Minibinder replacements against Cypriniformes leptin

Target, leptin from Cypriniformes: MYFPALLYPCILGMLSLVHGIPVHPDRLKNMVKLQADTIILRIKDHNEKLKLYPKLLIGDPELYPEVPADRHIQGLGSIMDTLTIFQKVLQRLPKGHVSQIRSDLSTLLGYLKERTTSMHCILKEPANGRSLDAFLEENATHHITLGYLALDRLKQFMQKLIVNLDQLKSC

Starting binder: MSKREKQKEEIITMLADFLEELDENGVDDEIIRELFEEFLSATKKFLRNPGKRNYYFKIIKFIYELFQDLREKIRKEKQ

Structure prediction before any mutation:
Amino acid sequence: MYFPALLYPCILGMLSLVHGIPVHPDRLKNMVKLQADTIILRIKDHNEKLKLYPKLLIGDPELYPEVPADRHIQGLGSIMDTLTIFQKVLQRLPKGHVSQIRSDLSTLLGYLKERTTSMHCILKEPANGRSLDAFLEENATHHITLGYLALDRLKQFMQKLIVNLDQLKSC
Amino acid sequence: MSKREKQKEEIITMLADFLEELDENGVDDEIIRELFEEFLSATKKFLRNPGKRNYYFKIIKFIYELFQDLREKIRKEKQ
């Protein structure tokens, strides 16, 4: 049984590497792109099930301005700040339709956090926690409206991230 | 007529549209009923916060846009 015996040490070696080794920049790009594509597809599927495709007001950034729209991407910190806001918004929504999207977003944030640690990034604390909490207290009962808008903006941000993957090389 | 009074008249028209749909389909469509509750909630905030009338009016119109989109898709599926 020579072939299986050789395989086990390679598998154990790879598991050790995953636990302690920085993610290679090209591999991180691929992992981030795959996760962003998955989130985009899940949001499209969610919207198909709700049968909602508004076109007029969905693009107005003054509508629910605490939910990020058209956010600038400049390095890992800017990406993580924006995704953390989306994570908080989605956590206040009913579990049903968004639980898988929340899980995918948490995985993506995990990749980025690991990268910032390996790069020894010095990141500022996000400035906006209390204002966002107050907004969510007032608006989280608007499950359909806030939920749809947040998912649409998250989808747009994922699309922007995919074409800005070079920004994963910077803090 | 002030802009706020024009906004109120628009809200009344949207409310009438909502009520017609609820009467036709009853309260059986959970998403339409939830949108109606959100519409009422936003309308109360509009009335109680004159200084934020444009902010809440945008939210009301967005809720109504979602209602219109859902209504059109439901009607197509019944054909």

All structures and outcomes here come from computation, not from an assay.

p.Glu34Lys + p.Tyr55Trp renders the starting binder far less potent in prediction. Glu34 rests against target Ile144, while Tyr55 only grazes the region around target Tyr64. The variant has no reliable pose, so the effects of reversed charge and added bulk cannot be traced.

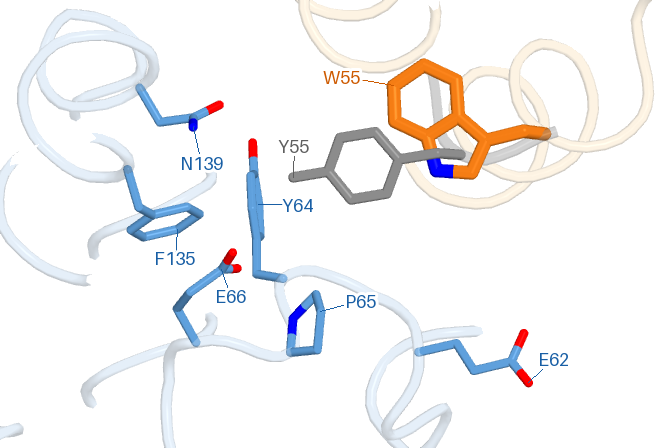
p.Tyr55Trp overlaid on the earlier pose near target Tyr64 and Pro65, with the old side chain gray, the new one orange and target residues blue. The close-ups each come from a single predicted structure, whose polar contacts are dashed; the text goes by what most predictions agree on, which may be fewer bonds.

If p.Glu38Gln + p.Tyr56Glu + p.Lys61Pro + p.Phe62Leu is engineered in, leptin is predicted to find a much looser partner. No dependable pose emerges. Originally, Glu38 hydrogen-bonds to the target backbone from His143 to Thr145, Tyr56 bonds to target Glu138, and Phe62 fills a largely hydrophobic patch including target Pro54, Leu63 and Leu149. All could suffer, and proline may also disrupt the binder's third helix.

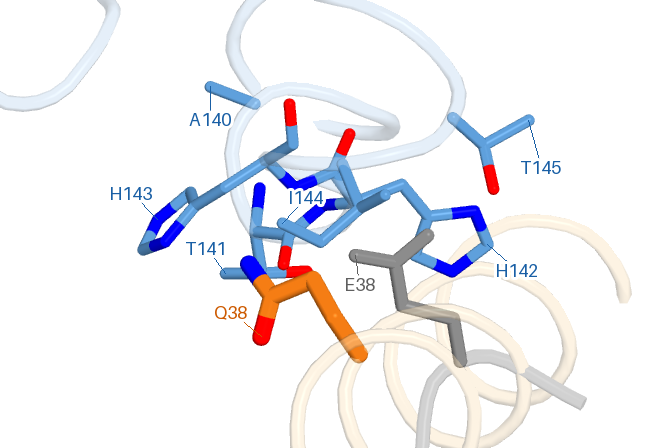
p.Glu38Gln overlaid on the earlier pose beside target His142 to Thr145.

With p.Glu34Ser + p.Ile59Gln + p.Ile63Tyr + p.Glu65Pro in place, predicted binding falls sharply. Ser34 still meets target Ile144, and Gln59 and Tyr63 add hydrogen bonds to target Asn139 and Thr145. However, Pro65 gives up the bonds Glu65 makes to the target backbone from Lys55 to Leu57. That loss, or a distorted helix, may outweigh the gains.

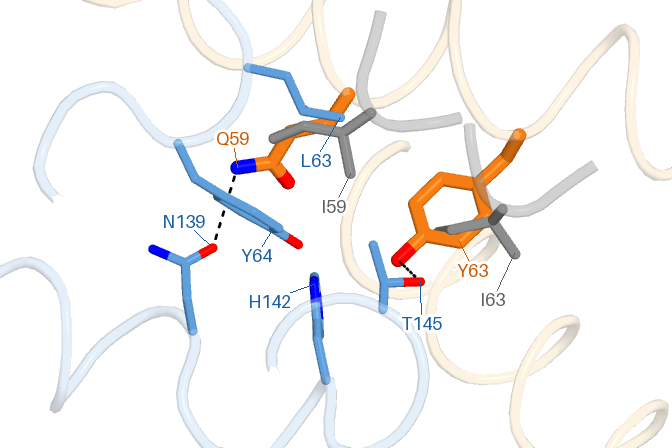
p.Ile59Gln and p.Ile63Tyr with target Tyr64, Asn139 and Thr145.

p.Glu9Ile + p.Glu65Ala + p.Leu70Val lowers the binder's predicted potency. Position 9 makes no lasting contact, and position 70 only skims the target either way. Ala65 suits a helix but cannot replace the glutamate's backbone bonds, making it the likeliest cause.

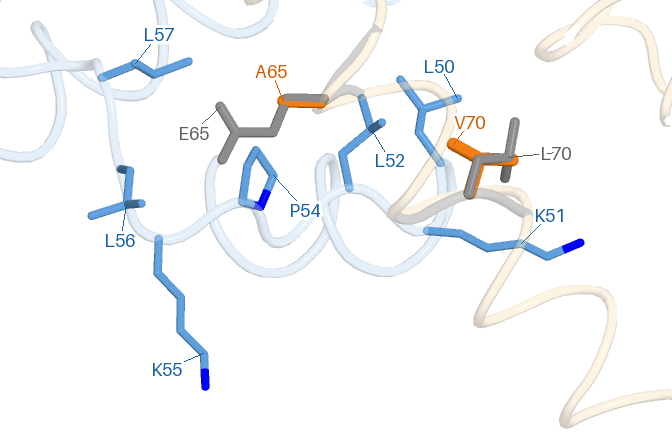
p.Glu65Ala and p.Leu70Val along target Leu50 to Leu57.

Given p.Glu38Asp + p.Phe62Tyr + p.Leu70Tyr, the target is expected to find the binder a looser partner. The shorter Asp38 keeps a hydrogen bond to target Thr145 but loses the backbone bonds, suggesting that reach matters as well as charge. Tyr62 bonds to the backbone of target Thr145 and Leu149 while leaving Pro54 and Leu57, and Tyr70 settles against target Lys51.

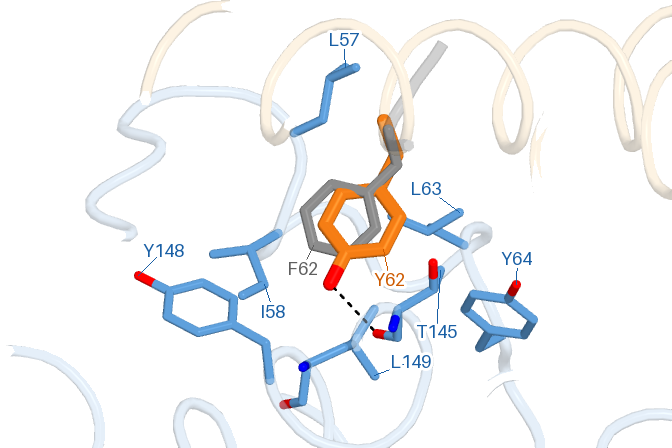
p.Phe62Tyr among target Leu63, Tyr64, Thr145 and Leu149.

With p.Asn54Asp + p.Asp69Ser + p.Lys73Arg in place, computed binding rises, and this variant succeeds the starting binder as the working design. Ser69 preserves the aspartate's bond to the backbone of target Tyr53 with a smaller, neutral group. Arg73 still lies against target Lys51 and Tyr53 and adds a hydrogen bond to the latter. Asp54 makes no lasting contact, and the individual contributions are unresolved.

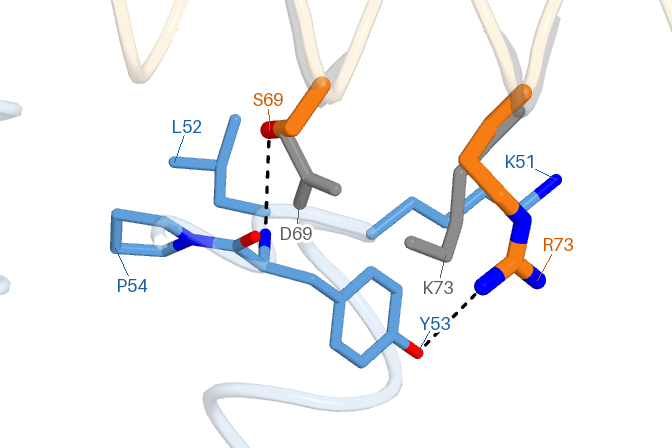
p.Asp69Ser and p.Lys73Arg beside target Lys51 and Tyr53.

p.Lys58Arg + p.Glu65Tyr renders the working design less potent in prediction. Arg58 keeps the salt bridges to target Asp60 and Glu62. Tyr65 adds packing on target Ile58 and still bonds to the loop's backbone, but binder Phe62 and Leu66 both lose target Pro54. The bulky ring may be unsettling its neighbours.

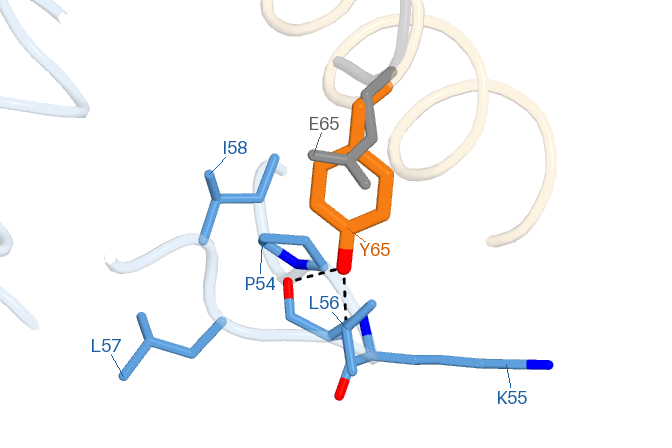
p.Glu65Tyr against target Pro54 to Ile58.

If p.Glu38Arg + p.Phe62Arg is introduced, leptin is predicted to find a far looser partner. The binder shifts position. Arg38 reaches target Tyr64 and Asn139 but abandons the backbone bonds, and Arg62 hardly meets the patch that phenylalanine filled. Positive charge seems ill suited both to backbone NH groups and to a greasy surface.

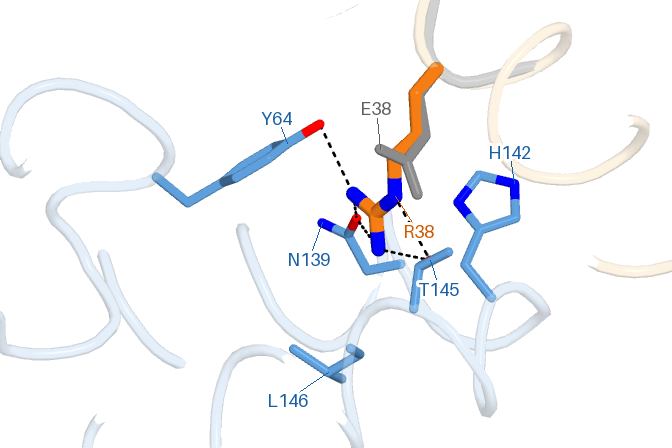
p.Glu38Arg near target Tyr64, Asn139 and Thr145, with the old binder overlaid on the new pose.

With p.Leu66Val + p.Arg73Asn in place, predicted binding stays about level, and the working design is unchanged. Val66 keeps target Leu52, Pro54 and Thr145 but loses Tyr148. Asn73 trades the hydrogen bond to target Tyr53 for one to the Lys51 backbone. Both positions appear to tolerate shorter side chains, though the effects could cancel.

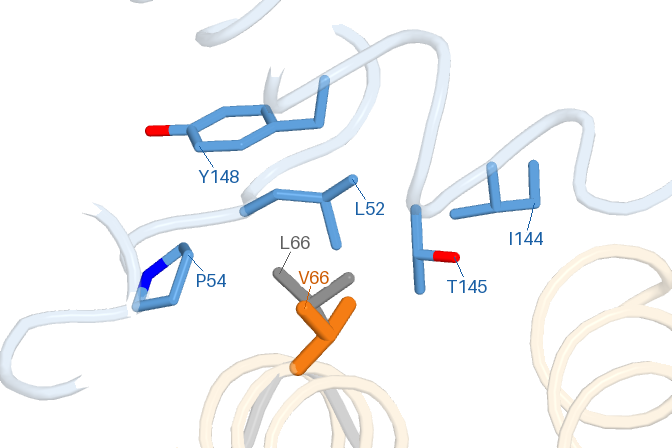
p.Leu66Val among target Leu52, Pro54, Thr145 and Tyr148.

p.Ser41Ile + p.Ile59Lys + p.Glu65Lys + p.Arg73Lys greatly reduces predicted potency. Ile41 cannot make serine's hydrogen bond to target His142, Lys65 lets go of the target loop, and Lys73 lacks arginine's bond to target Tyr53. Lys59 gains bonds to target Asn139 and His142, but these may not repay the cost of confining its charge at the interface.

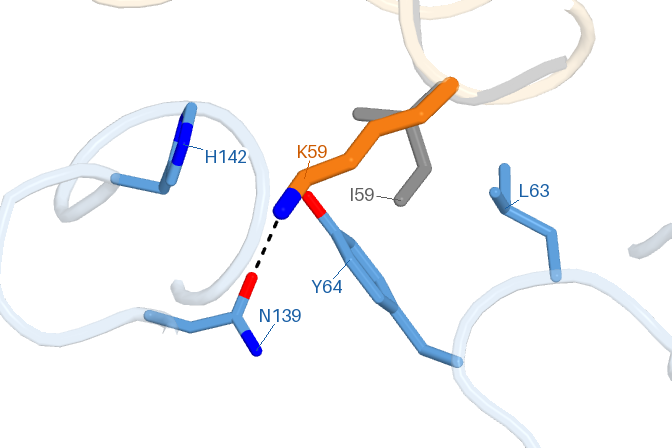
p.Ile59Lys with target Tyr64, Asn139 and His142.

With p.Glu34Tyr + p.Ile59Lys engineered in, the target is expected to find a much looser partner. Tyr34 adds packing on target His143, and Lys59 keeps target Tyr64 while bonding to Asn139. Binder Arg73 loses its bond to target Tyr53, but the contacts hardly explain so large a drop. Lys59 recurs here, making its charge a suspect.

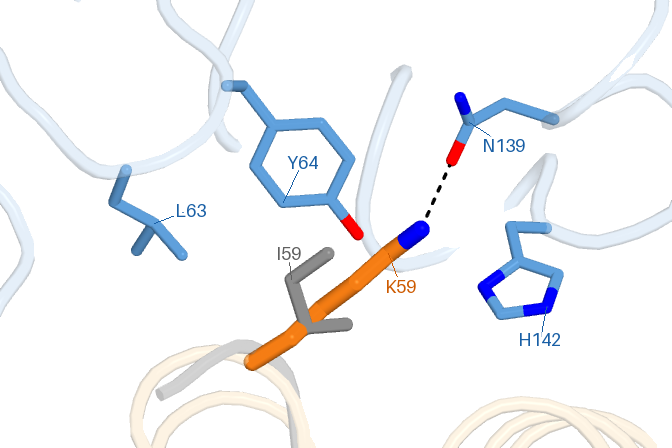
p.Ile59Lys beside target Leu63, Tyr64 and Asn139.

With p.Glu34Ser + p.Ile63Phe + p.Glu65Phe in place, modelled binding falls steeply. Ser34 now only brushes target Ile144, while Phe63 adds target His142 to its Thr145 contact. Phe65 lies on target Leu57 without the glutamate's backbone bonds, and binder Phe62 loses target Pro54. Aromatic bulk seems a poor substitute for those interactions.

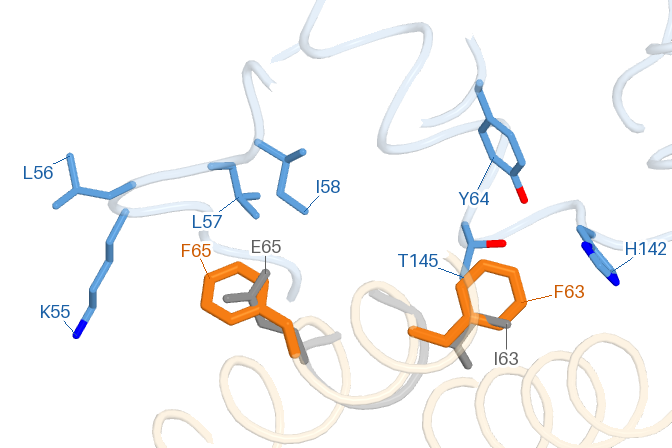
p.Glu65Phe and p.Ile63Phe with target Leu57, His142 and Thr145.

p.Glu34Gln + p.Arg73Gln renders the binder more potent in prediction, and this becomes the working design. Gln34 stays on target Ile144 and adds a hydrogen bond to the Thr141 backbone, plausibly because an amide can donate where a carboxylate cannot. Gln73 loses the bond to target Tyr53 but keeps its packing, and may benefit from carrying no positive charge beside target Lys51.

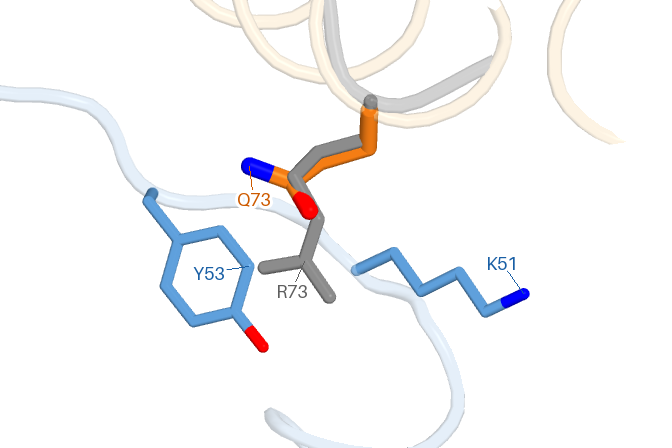
p.Arg73Gln against target Lys51 and Tyr53.

If p.Asp28Lys + p.Ile59Glu + p.Leu70Val + p.Ile74Leu is engineered in, leptin is predicted to find a tighter partner, and the working design takes on all four replacements. Glu59 packs against target Leu63 and Tyr64 and hydrogen-bonds to Tyr64 and His142, both of which can donate to a carboxylate. Val70 moves from target Leu52 to Lys51, where Leu74 joins it, while Lys28 makes no lasting contact. Glu59 is a plausible contributor, but it is not tested alone.

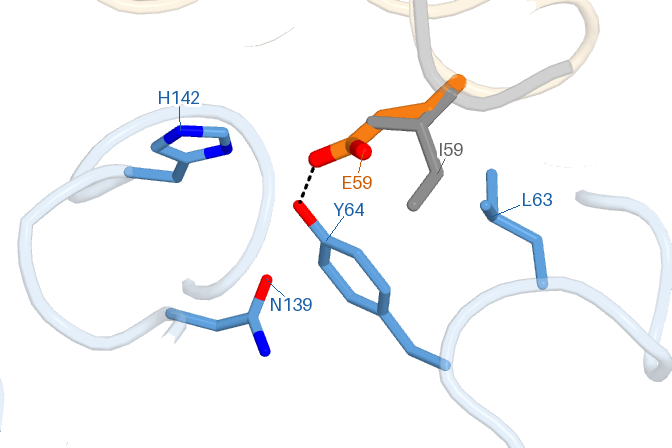
p.Ile59Glu with target Leu63, Tyr64 and His142.

With p.Leu35Arg + p.Glu38Gln + p.Glu77Gln in place, predicted binding falls drastically. No trustworthy pose is found. The replacements put a charge where Leu35 covers target Ile144, neutralize the backbone-binding Glu38, and remove Glu77's salt bridge to target Lys51. Any of these could contribute.

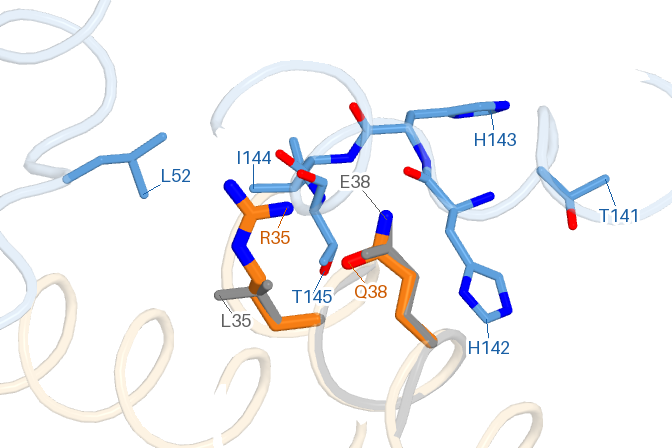
p.Glu38Gln and p.Leu35Arg overlaid on the earlier pose near target His142 to Thr145.

p.Leu35Tyr + p.Tyr56Phe + p.Glu65Tyr + p.Leu66Ile leaves the binder far less potent in prediction. Tyr35 keeps target Ile144, but Phe56 lacks the hydroxyl that bonds to target Glu138, and binder Lys45 loses its salt bridge there too. Tyr65 drops the bond to the target Lys55 backbone, and Ile66 loses target Leu52 and Pro54. The damage appears spread across the interface.

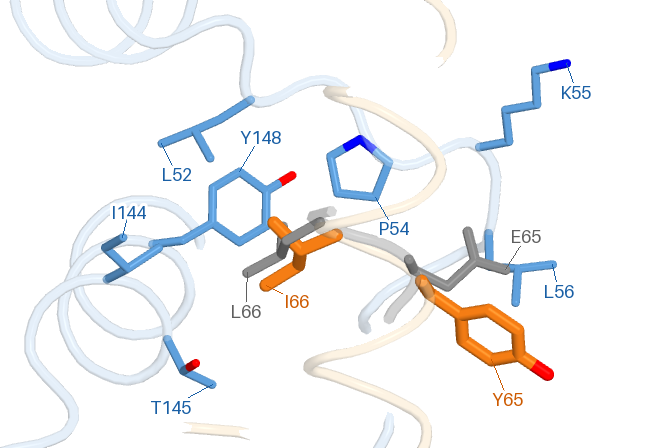
p.Leu66Ile and p.Glu65Tyr with target Leu52, Pro54, Leu56 and Thr145.

Given p.Ser41Ile + p.Lys45His + p.Tyr55Ile + p.Tyr56Arg, the target is expected to find a looser partner. Arg56 forms a salt bridge to target Glu138, but His45 largely gives up lysine's hold on it. Ile41 loses the hydrogen bond to target His142, and Ile55 loses the one to the target Tyr64 backbone. Binder Glu59 also loses both its bonds, so this polar network probably depends on its neighbours.

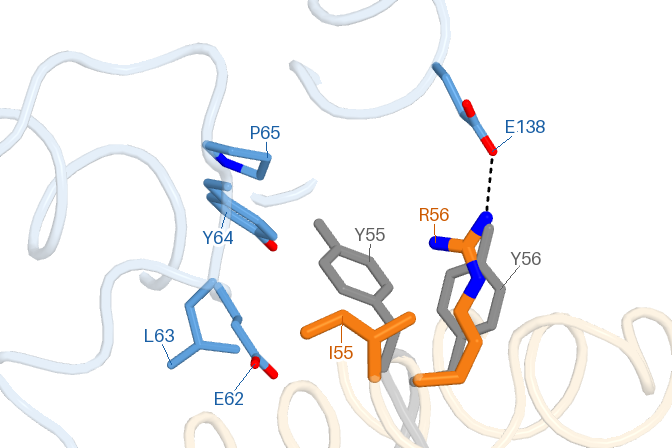
p.Tyr55Ile and p.Tyr56Arg near target Glu62, Leu63 and Glu138.

The best design overall carries p.Asp28Lys + p.Glu34Gln + p.Asn54Asp + p.Ile59Glu + p.Asp69Ser + p.Leu70Val + p.Lys73Gln + p.Ile74Leu. It has a confidently modelled interface and is predicted to bind far better than the starting binder.

Final binder: MSKREKQKEEIITMLADFLEELDENGVKDEIIRQLFEEFLSATKKFLRNPGKRDYYFKEIKFIYELFQSVREQLRKEKQ

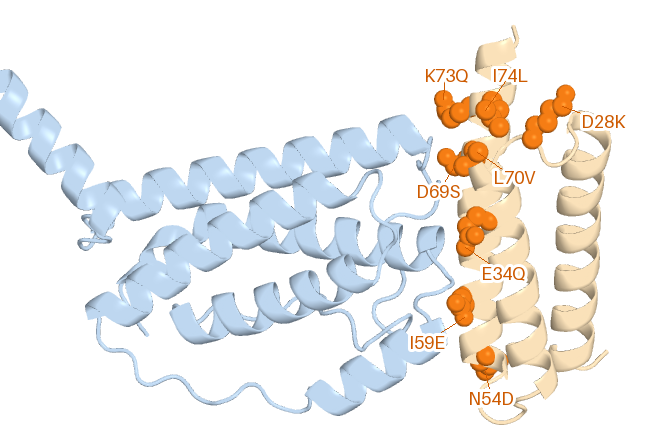
The whole final complex, with leptin pale blue, the binder pale orange and side chains that differ from the start as orange spheres.

The predictions favor a hydrophobic centre held between polar anchors, although replacements always come in groups, so each preference is an inference. On the binder's third helix, Phe62 and an aliphatic residue at 66 cover the surface around target Pro54 and Thr145. Glu65 and Ser69 bond to the neighbouring loop's backbone. On the second helix, Glu38 supplies the length and charge to reach the target backbone from His143 to Thr145, with Leu35 covering target Ile144. Every design that replaces Glu38, Phe62 or Glu65 is predicted to bind less well.

Around these, the predictions favor neutral amides at binder positions 34 and 73, and Glu59 and a small Ser41 facing target His142. They also favor keeping binder Lys45 and Tyr56 on target Glu138, Lys58 between target Asp60 and Glu62, and Glu77 by target Lys51. They disfavor proline in the third helix, positive charge at 38, 59 or 62, and aromatic rings at 63 or 65, even where these bring new contacts.